# Mutating a minibinder against a winged helix-turn-helix protein

The starting design was a 70-residue minibinder that laid its first and third helices against a winged helix-turn-helix domain-containing protein from Hyphomicrobiales.

Target sequence: MQFRLLEALMQKPEIVWSRQELIDAVWGQGAIVEPRTVDIHIGHIRRALARYGPNLVRTVQGWGYALDRSAAPLQ

Starting design: SPEEKVLAIAANLLIKFLANPKIDAKSVIAEATSEVNRVAAGDPELERDGDRLLEVMRRRVEEEAAKRAQ

In silico complex, binder last:
């Protein structure tokens, strides 16, 4: 599940995805998935990224999640 | 874990490319492919998941490279 969620985020980097948009993209249109399920999987992705580099997933309070270009080092 | 490593490789190299216009598109795709294949070697399910992530990464890198060329 983390792979499909990351695939979705990578399709539109820096674009903020709502929890419902991620549910539709990953589980399918009309899937009955609690928004908390998205939060749990995002948490796993964050931990994976933090082990091997910068945390690239940004929480946008009240809106959702994005991959964050600005977290990448300037080099 | 190998799963977490594959996730991190794909995401980090994509964002690195997008943030730095000096990074060569073919080079970053080659690096990501080599590292994901090394980590996923011997695990067919992880190889399939890694290939899917690499395909998404490749599309985004190529789209951005085309924009930079225009």
């Amino acid at each position: 599940m983390q792979f499909r969620l990351l695939e979705a985020l990578m399709q539109k980097p820096e674009i903020v995805w709502s929890r419902q948009e991620l549910i539709d993209a990953v589980w399918g249109q009309g899937a009955i998935v609690e928004p908390r399920t998205v939060d749990i999987h995002i948490g796993h992705i964050r931990r994976a990224l933090a082990r091997y580099g910068p945390n690239l997933v940004r929480t946008v309070q009240g809106w959702g999640y994005a991959l964050d270009r600005s977290a990448a080092p300037l080099q | 874990s190998p799963e977490e490593k594959v996730l991190a490789i794909a995401a980090n190299l994509l964002i690195k490319f997008l943030a730095n216009p000096k990074i060569d598109a073919k080079s970053v795709i080659a690096e990501a492919t080599s590292e994901v294949n090394r980590v996923a070697a011997g695990d067919p399910e992880l190889e399939r998941d890694g290939d899917r992530l690499l395909e998404v990464m490749r599309r985004r890198v190529e789209e951005e490279a085309a924009k930079r060329a225009q």

The binder's first helix ran across the target's Phe3, Leu6, Met10 and Tyr52, reaching loop residues Pro13 and Arg69. Its third helix followed the target helix bearing Phe3, Glu7 and Gln11. All structures and binding effects here are computed estimates, and none was measured.

## Step 1: L7M/I15M

When L7M/I15M was modeled, the complex with the target was stabilized. The binder's Met7 kept leucine's contacts with target Gln2, Phe3 and Leu6. Met15 retained target Leu56, Leu67 and Arg69 and added Pro13 and Asp68. Methionine's flexible reach may have filled this patch better than branched isoleucine, though neither mutation was isolated. Both entered the running best.

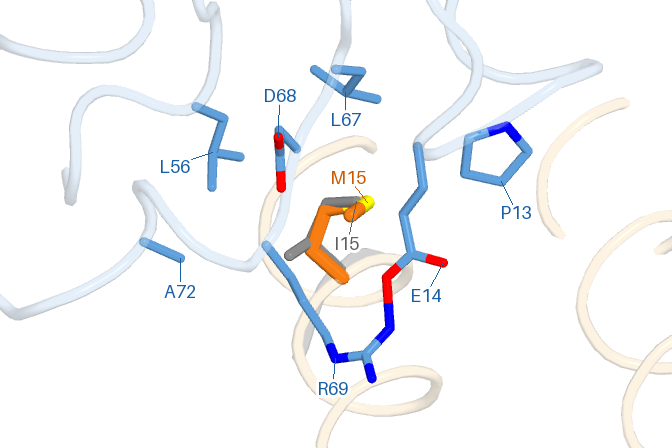
I15M beside target Pro13, Leu56, Leu67, Asp68 and Arg69, with the old side chain gray, the new one orange and target residues blue. The close-ups each come from a single predicted structure, whose polar contacts are dashed; only those that persist from model to model count as bonds in the text.

## Step 2: A11W/L53Y

The thing to know about A11W/L53Y is that it greatly weakened the predicted interaction. The binder's Ala11 had touched target Leu49, and its Leu53 had met target Phe3, Leu6 and Glu7. The variant could not be placed reliably, perhaps because the rings overfilled the interface.

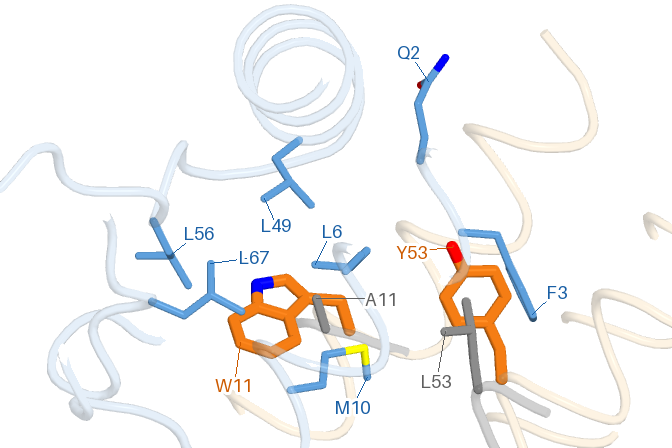
A11W/L53Y with target Phe3, Leu6, Met10 and Leu49.

## Step 3: A10L/R52F

Introduced into this binder, A10L/R52F was a predicted setback for binding. The binder's Leu10 only grazed target Met10, where alanine had rested. Phe52 still touched target Glu7 but could not reproduce arginine's salt bridge, a plausible cost despite removing a like charge near target Arg4.

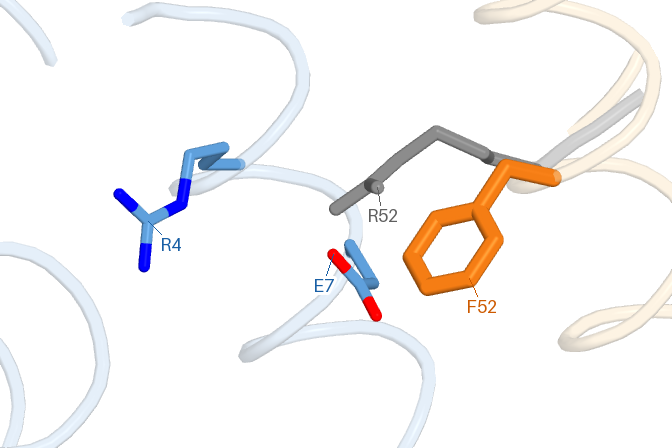
R52F near target Arg4 and Glu7.

## Step 4: E3Q/K5I

Carrying E3Q/K5I, the binder about matched the running best in predicted binding and did not replace it. Its Gln3 still lay against target Phe3, and Ile5 against target Tyr52, suggesting that neither contact needed a charge.

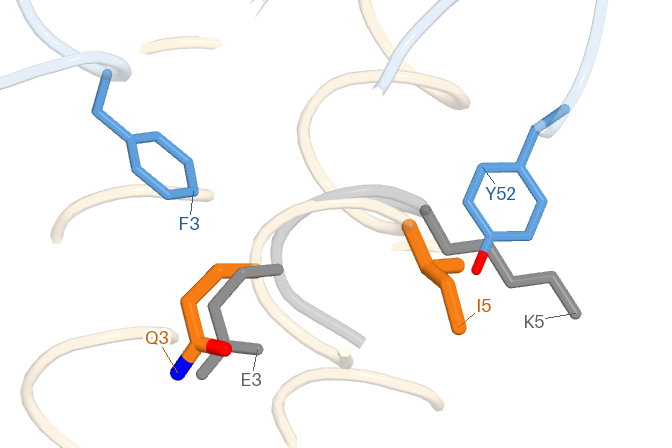
E3Q/K5I beside target Phe3 and Tyr52.

## Step 5: A11F/D49Q

Modeling A11F/D49Q left the complex strongly destabilized. The binder's Phe11 reached beyond target Leu49 to Leu6, Met10, Leu56 and Leu67, while Gln49 stayed on target Phe3. However, the binder's Met15 lost target Pro13 and Asp68. The ring may have wedged the partners apart despite its extra contacts.

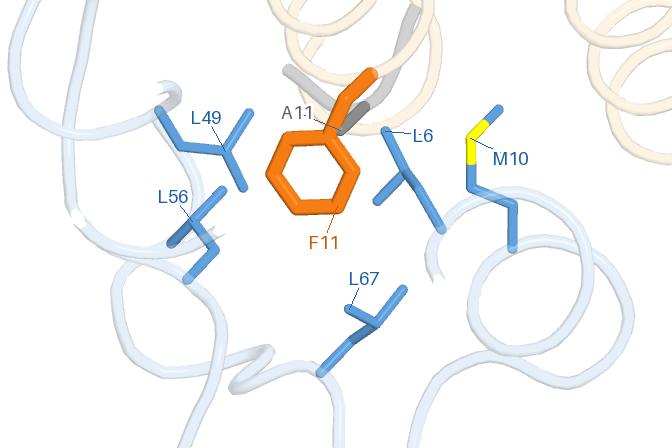
A11F among target Leu6, Met10, Leu49, Leu56 and Leu67.

## Step 6: E4L/V6K

E4L/V6K greatly weakened the computed interaction. The binder's Leu4 kept target Ala48 but gave up glutamate's contact with Tyr52 and salt bridge to Arg51. Target Phe3 lost both the binder's position 6 and its Leu46, so lysine may have been a poor substitute for valine beside this ring.

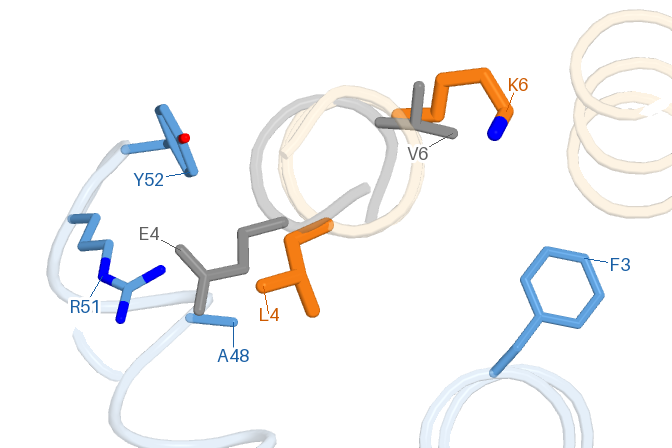
E4L/V6K near target Phe3, Ala48, Arg51 and Tyr52.

## Step 7: A10S/A19S

In this binder, A10S/A19S was predicted to be neutral and was not kept. The binder's Ser10 brushed target Leu6 and Met10, and Ser19 preserved alanine's contact with target Arg69. Serine was probably small enough for both sites.

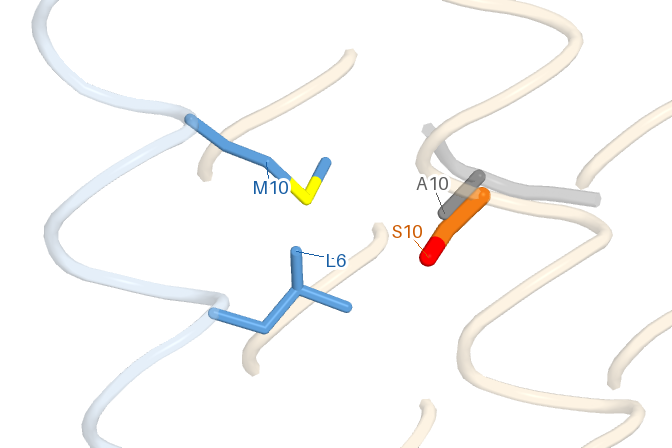
A10S beside target Leu6 and Met10.

## Step 8: E4P/E47Q

With E4P/E47Q, the binder improved on the running best in predicted binding. Its Pro4 kept only target Ala48, giving up Tyr52 and the Arg51 salt bridge, while position 47 had no lasting target contact before or after. A hydrogen bond to target Tyr52 from the binder's Ser1 vanished, and one from Asn12 to the Tyr52 backbone appeared. Proline suits a helix's first turn and may have steadied it, but its effect was not isolated. Both mutations were carried forward.

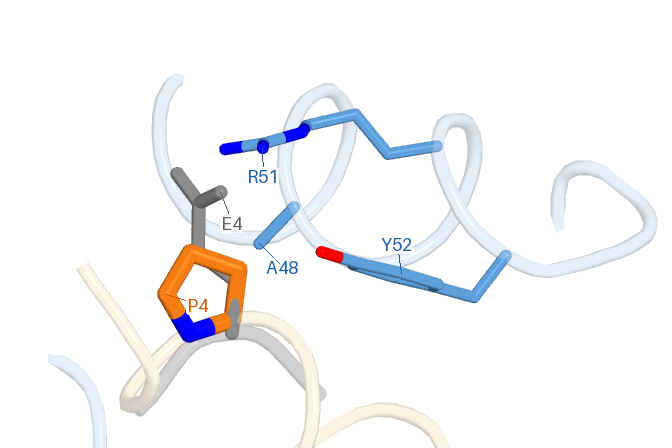
E4P near target Ala48, Arg51 and Tyr52.

## Step 9: N12R/D49K

When N12R/D49K was modeled, the complex was essentially unaffected, and the running best stood. The binder's Arg12 extended asparagine's backbone hydrogen bonding from target Tyr52 to Leu49, Gly53 and Pro54. Its Lys49 stayed on target Phe3, which its Leu46 left. The added bonds brought no evident net gain.

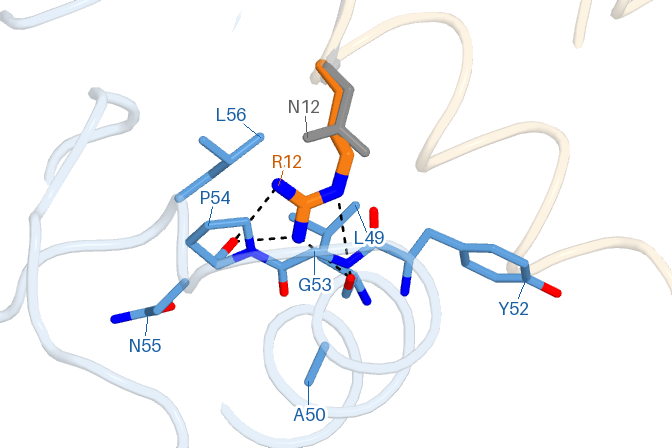
N12R beside target Leu49, Tyr52, Gly53, Pro54 and Leu56.

## Step 10: E3P/N12R

E3P/N12R weakened the predicted interaction. The binder's Arg12 again bonded to the backbone around target Tyr52, but Pro3 touched target Ala48 instead of Phe3. The binder's Ala10 and Leu46 also lost their contacts, suggesting a less favorable seating.

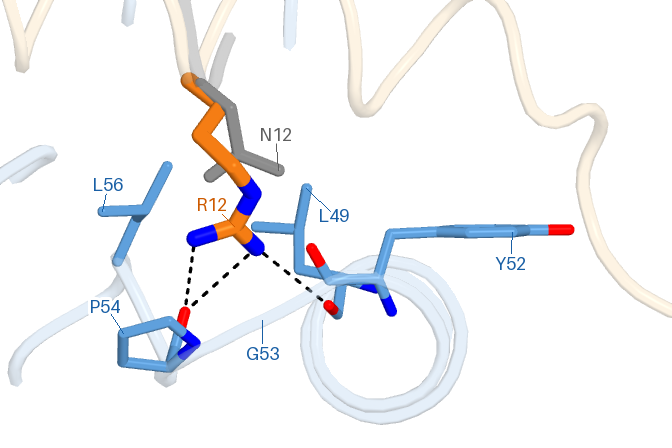
N12R near target Leu49, Tyr52, Gly53, Pro54 and Leu56.

## Step 11: P4D/L18A

P4D/L18A was a setback for computed binding. The binder's Asp4 restored the salt bridge to target Arg51 and hydrogen-bonded to His44. Its Ala18 lost leucine's contact with target Pro13, though its backbone bonded to Arg69. Hydrogen bonds from the binder's Asn12 and Arg60 disappeared, and the losses apparently outweighed the gains.

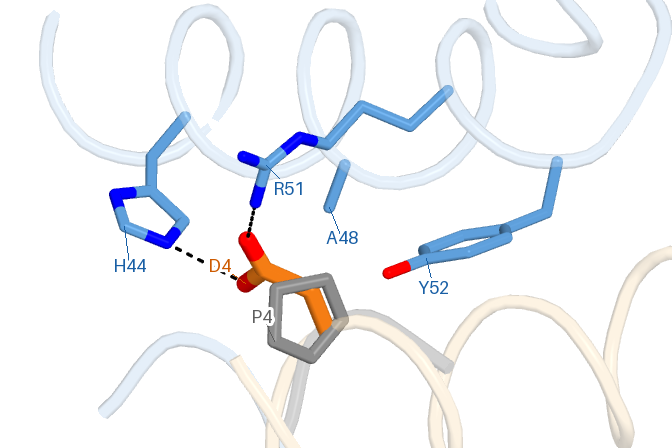
P4D with target His44, Ala48, Arg51 and Tyr52.

## Step 12: E3P/D49K

Bearing E3P/D49K, the binder was about level with the running best in predicted binding, and was set aside. Both positions still touched target Phe3, so proline here did not inevitably cause the shift seen in step 10.

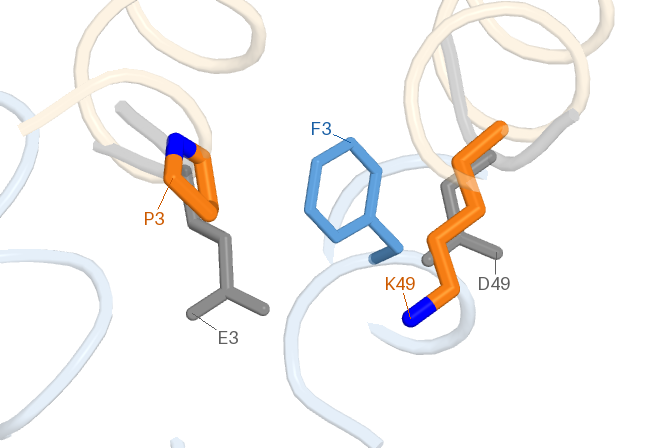
E3P/D49K beside target Phe3.

## Step 13: E3P/R60N

Modeling E3P/R60N left the complex about as stable, and the running best stayed. The binder's Pro3 remained on target Phe3. Its Asn60 kept target Pro13 and traded arginine's hydrogen bond to Gln11 for one to the Met10 backbone, apparently an adequate substitute.

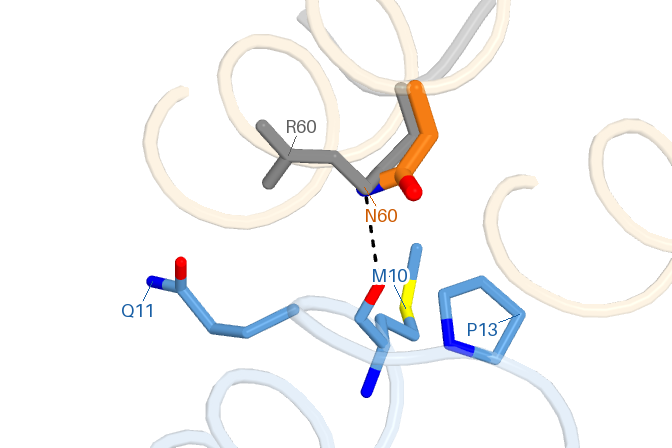
R60N near target Met10, Gln11 and Pro13.

## Step 14: A10R/R52K

A10R/R52K sharply weakened the predicted interaction, and no dependable binding arrangement emerged. The binder's Ala10 had rested on target Met10, where a long, charged arginine may not fit. Lysine kept the charge at binder position 52, but whether it could still pair with target Glu7 was unknown.

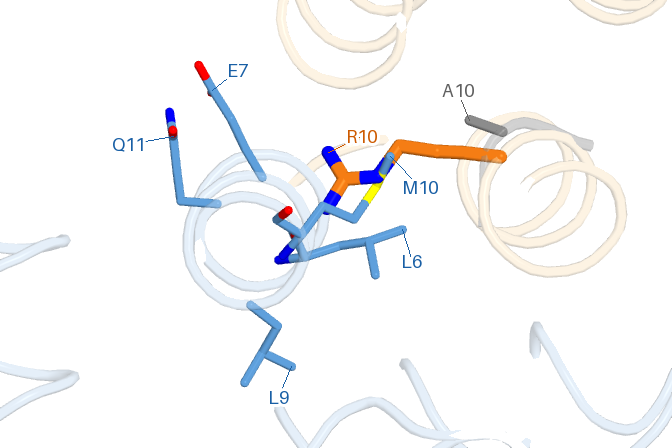
A10R, laid onto the earlier design's pose, near target Leu6, Glu7 and Met10.

## Step 15: E3D/N12D

Introducing E3D/N12D set predicted binding back. The binder's shorter Asp3 only skimmed target Phe3. Its Asp12 gained a salt bridge to target Arg69 but lost the bond to the Tyr52 backbone, perhaps because aspartate lacks asparagine's hydrogen bond donor.

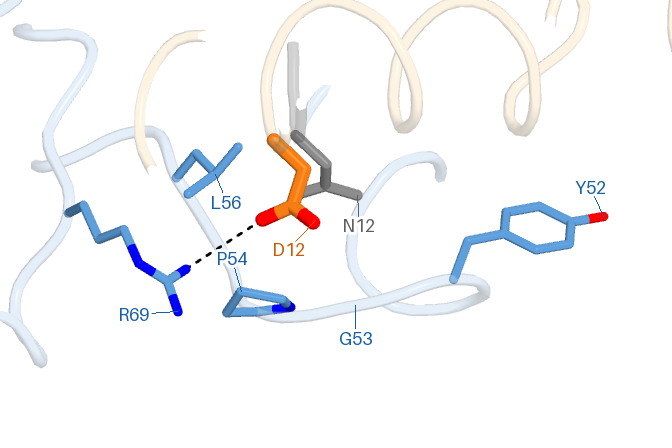
N12D near target Tyr52, Leu56 and Arg69.

## Step 16: R52H/R60W

Carrying R52H/R60W, the binder fell far below the running best in predicted binding. Its His52 hardly reached target Glu7 and made no salt bridge. Its Trp60 lay against target Gln11 and Pro13 without arginine's hydrogen bond. Either polar loss could have contributed.

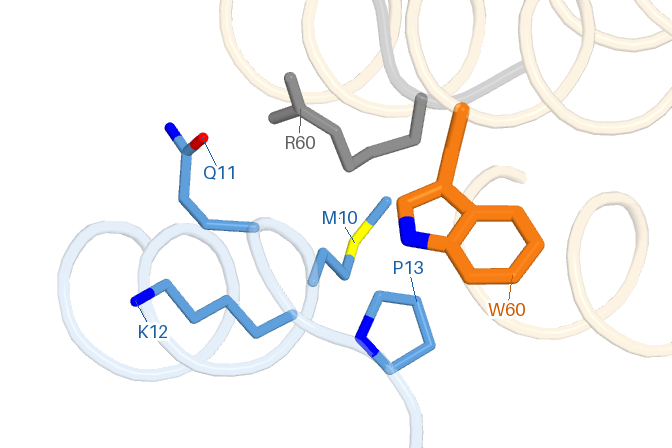
R60W beside target Gln11 and Pro13.

## Step 17: D49K/R60Q

When D49K/R60Q was modeled, stability hardly changed, and the pair was not kept. The binder's Lys49 again touched target Phe3, though Leu46 lost it. Its Gln60 kept target Pro13 and bonded to the Gln11 backbone, suggesting that hydrogen bonding mattered more here than charge.

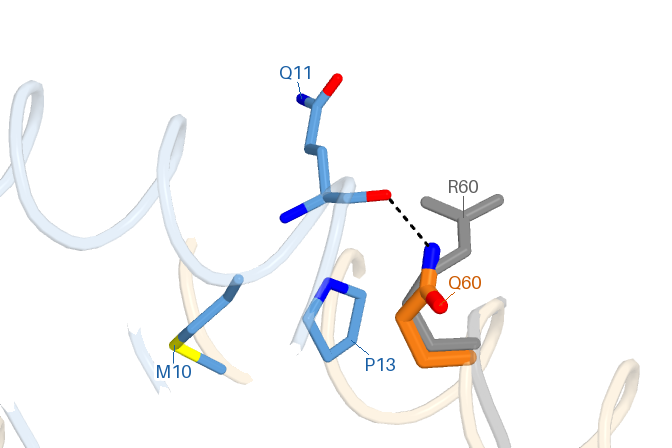
R60Q near target Met10, Gln11 and Pro13.

## Step 18: L18F/L46F

L18F/L46F greatly weakened the modeled interaction. The binder's Phe18 stayed on target Pro13, but Phe46 lost Phe3. Its Leu53 also left target Leu6, and Asn12 lost its hydrogen bond. Leu46's contact had lapsed harmlessly before, so wider disruption by the bulky rings seemed a likelier cause.

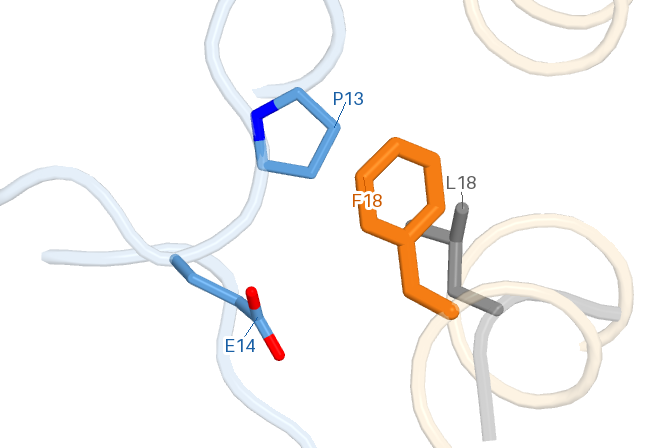
L18F beside target Pro13 and Glu14.

## The final design

The best design came from step 8 and carried E4P/L7M/I15M/E47Q. Its interface was confidently modeled, and its predicted binding was far better than the start's.

Final sequence: SPEPKVMAIAANLLMKFLANPKIDAKSVIAEATSEVNRVAAGDPELQRDGDRLLEVMRRRVEEEAAKRAQ

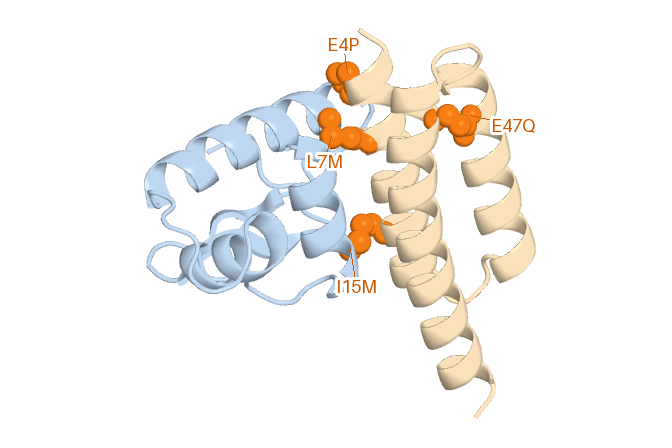
The final complex, with the target pale blue, the binder pale orange and side chains that differ from the start as orange spheres.

## What this target wants from a binder

Because mutations came in pairs, individual preferences remained inferences. The predictions favored aliphatic side chains over the target's Phe3, Leu6 and Met10, supplied by the binder's Val6, Met7, Leu14, Leu53 and Val56. They also favored Met15 reaching from target Pro13 to Leu67, Leu18 beside target Pro13, and proline at binder position 4, even without a salt bridge.

Among polar contacts, the predictions favored binder Arg52 opposite target Glu7, a donor at position 12 for the target Tyr52 backbone, and arginine, asparagine or glutamine at position 60 near target Met10 and Gln11. Binder positions 3, 5, 19 and 49 tolerated some substitution.

The predictions favored keeping binder positions 10 and 11 small, and avoiding lysine at 6, aspartate at 12 and the aromatic pairings tried at 11, 18, 46, 52, 53 and 60. Extra contacts alone did not ensure better predicted binding.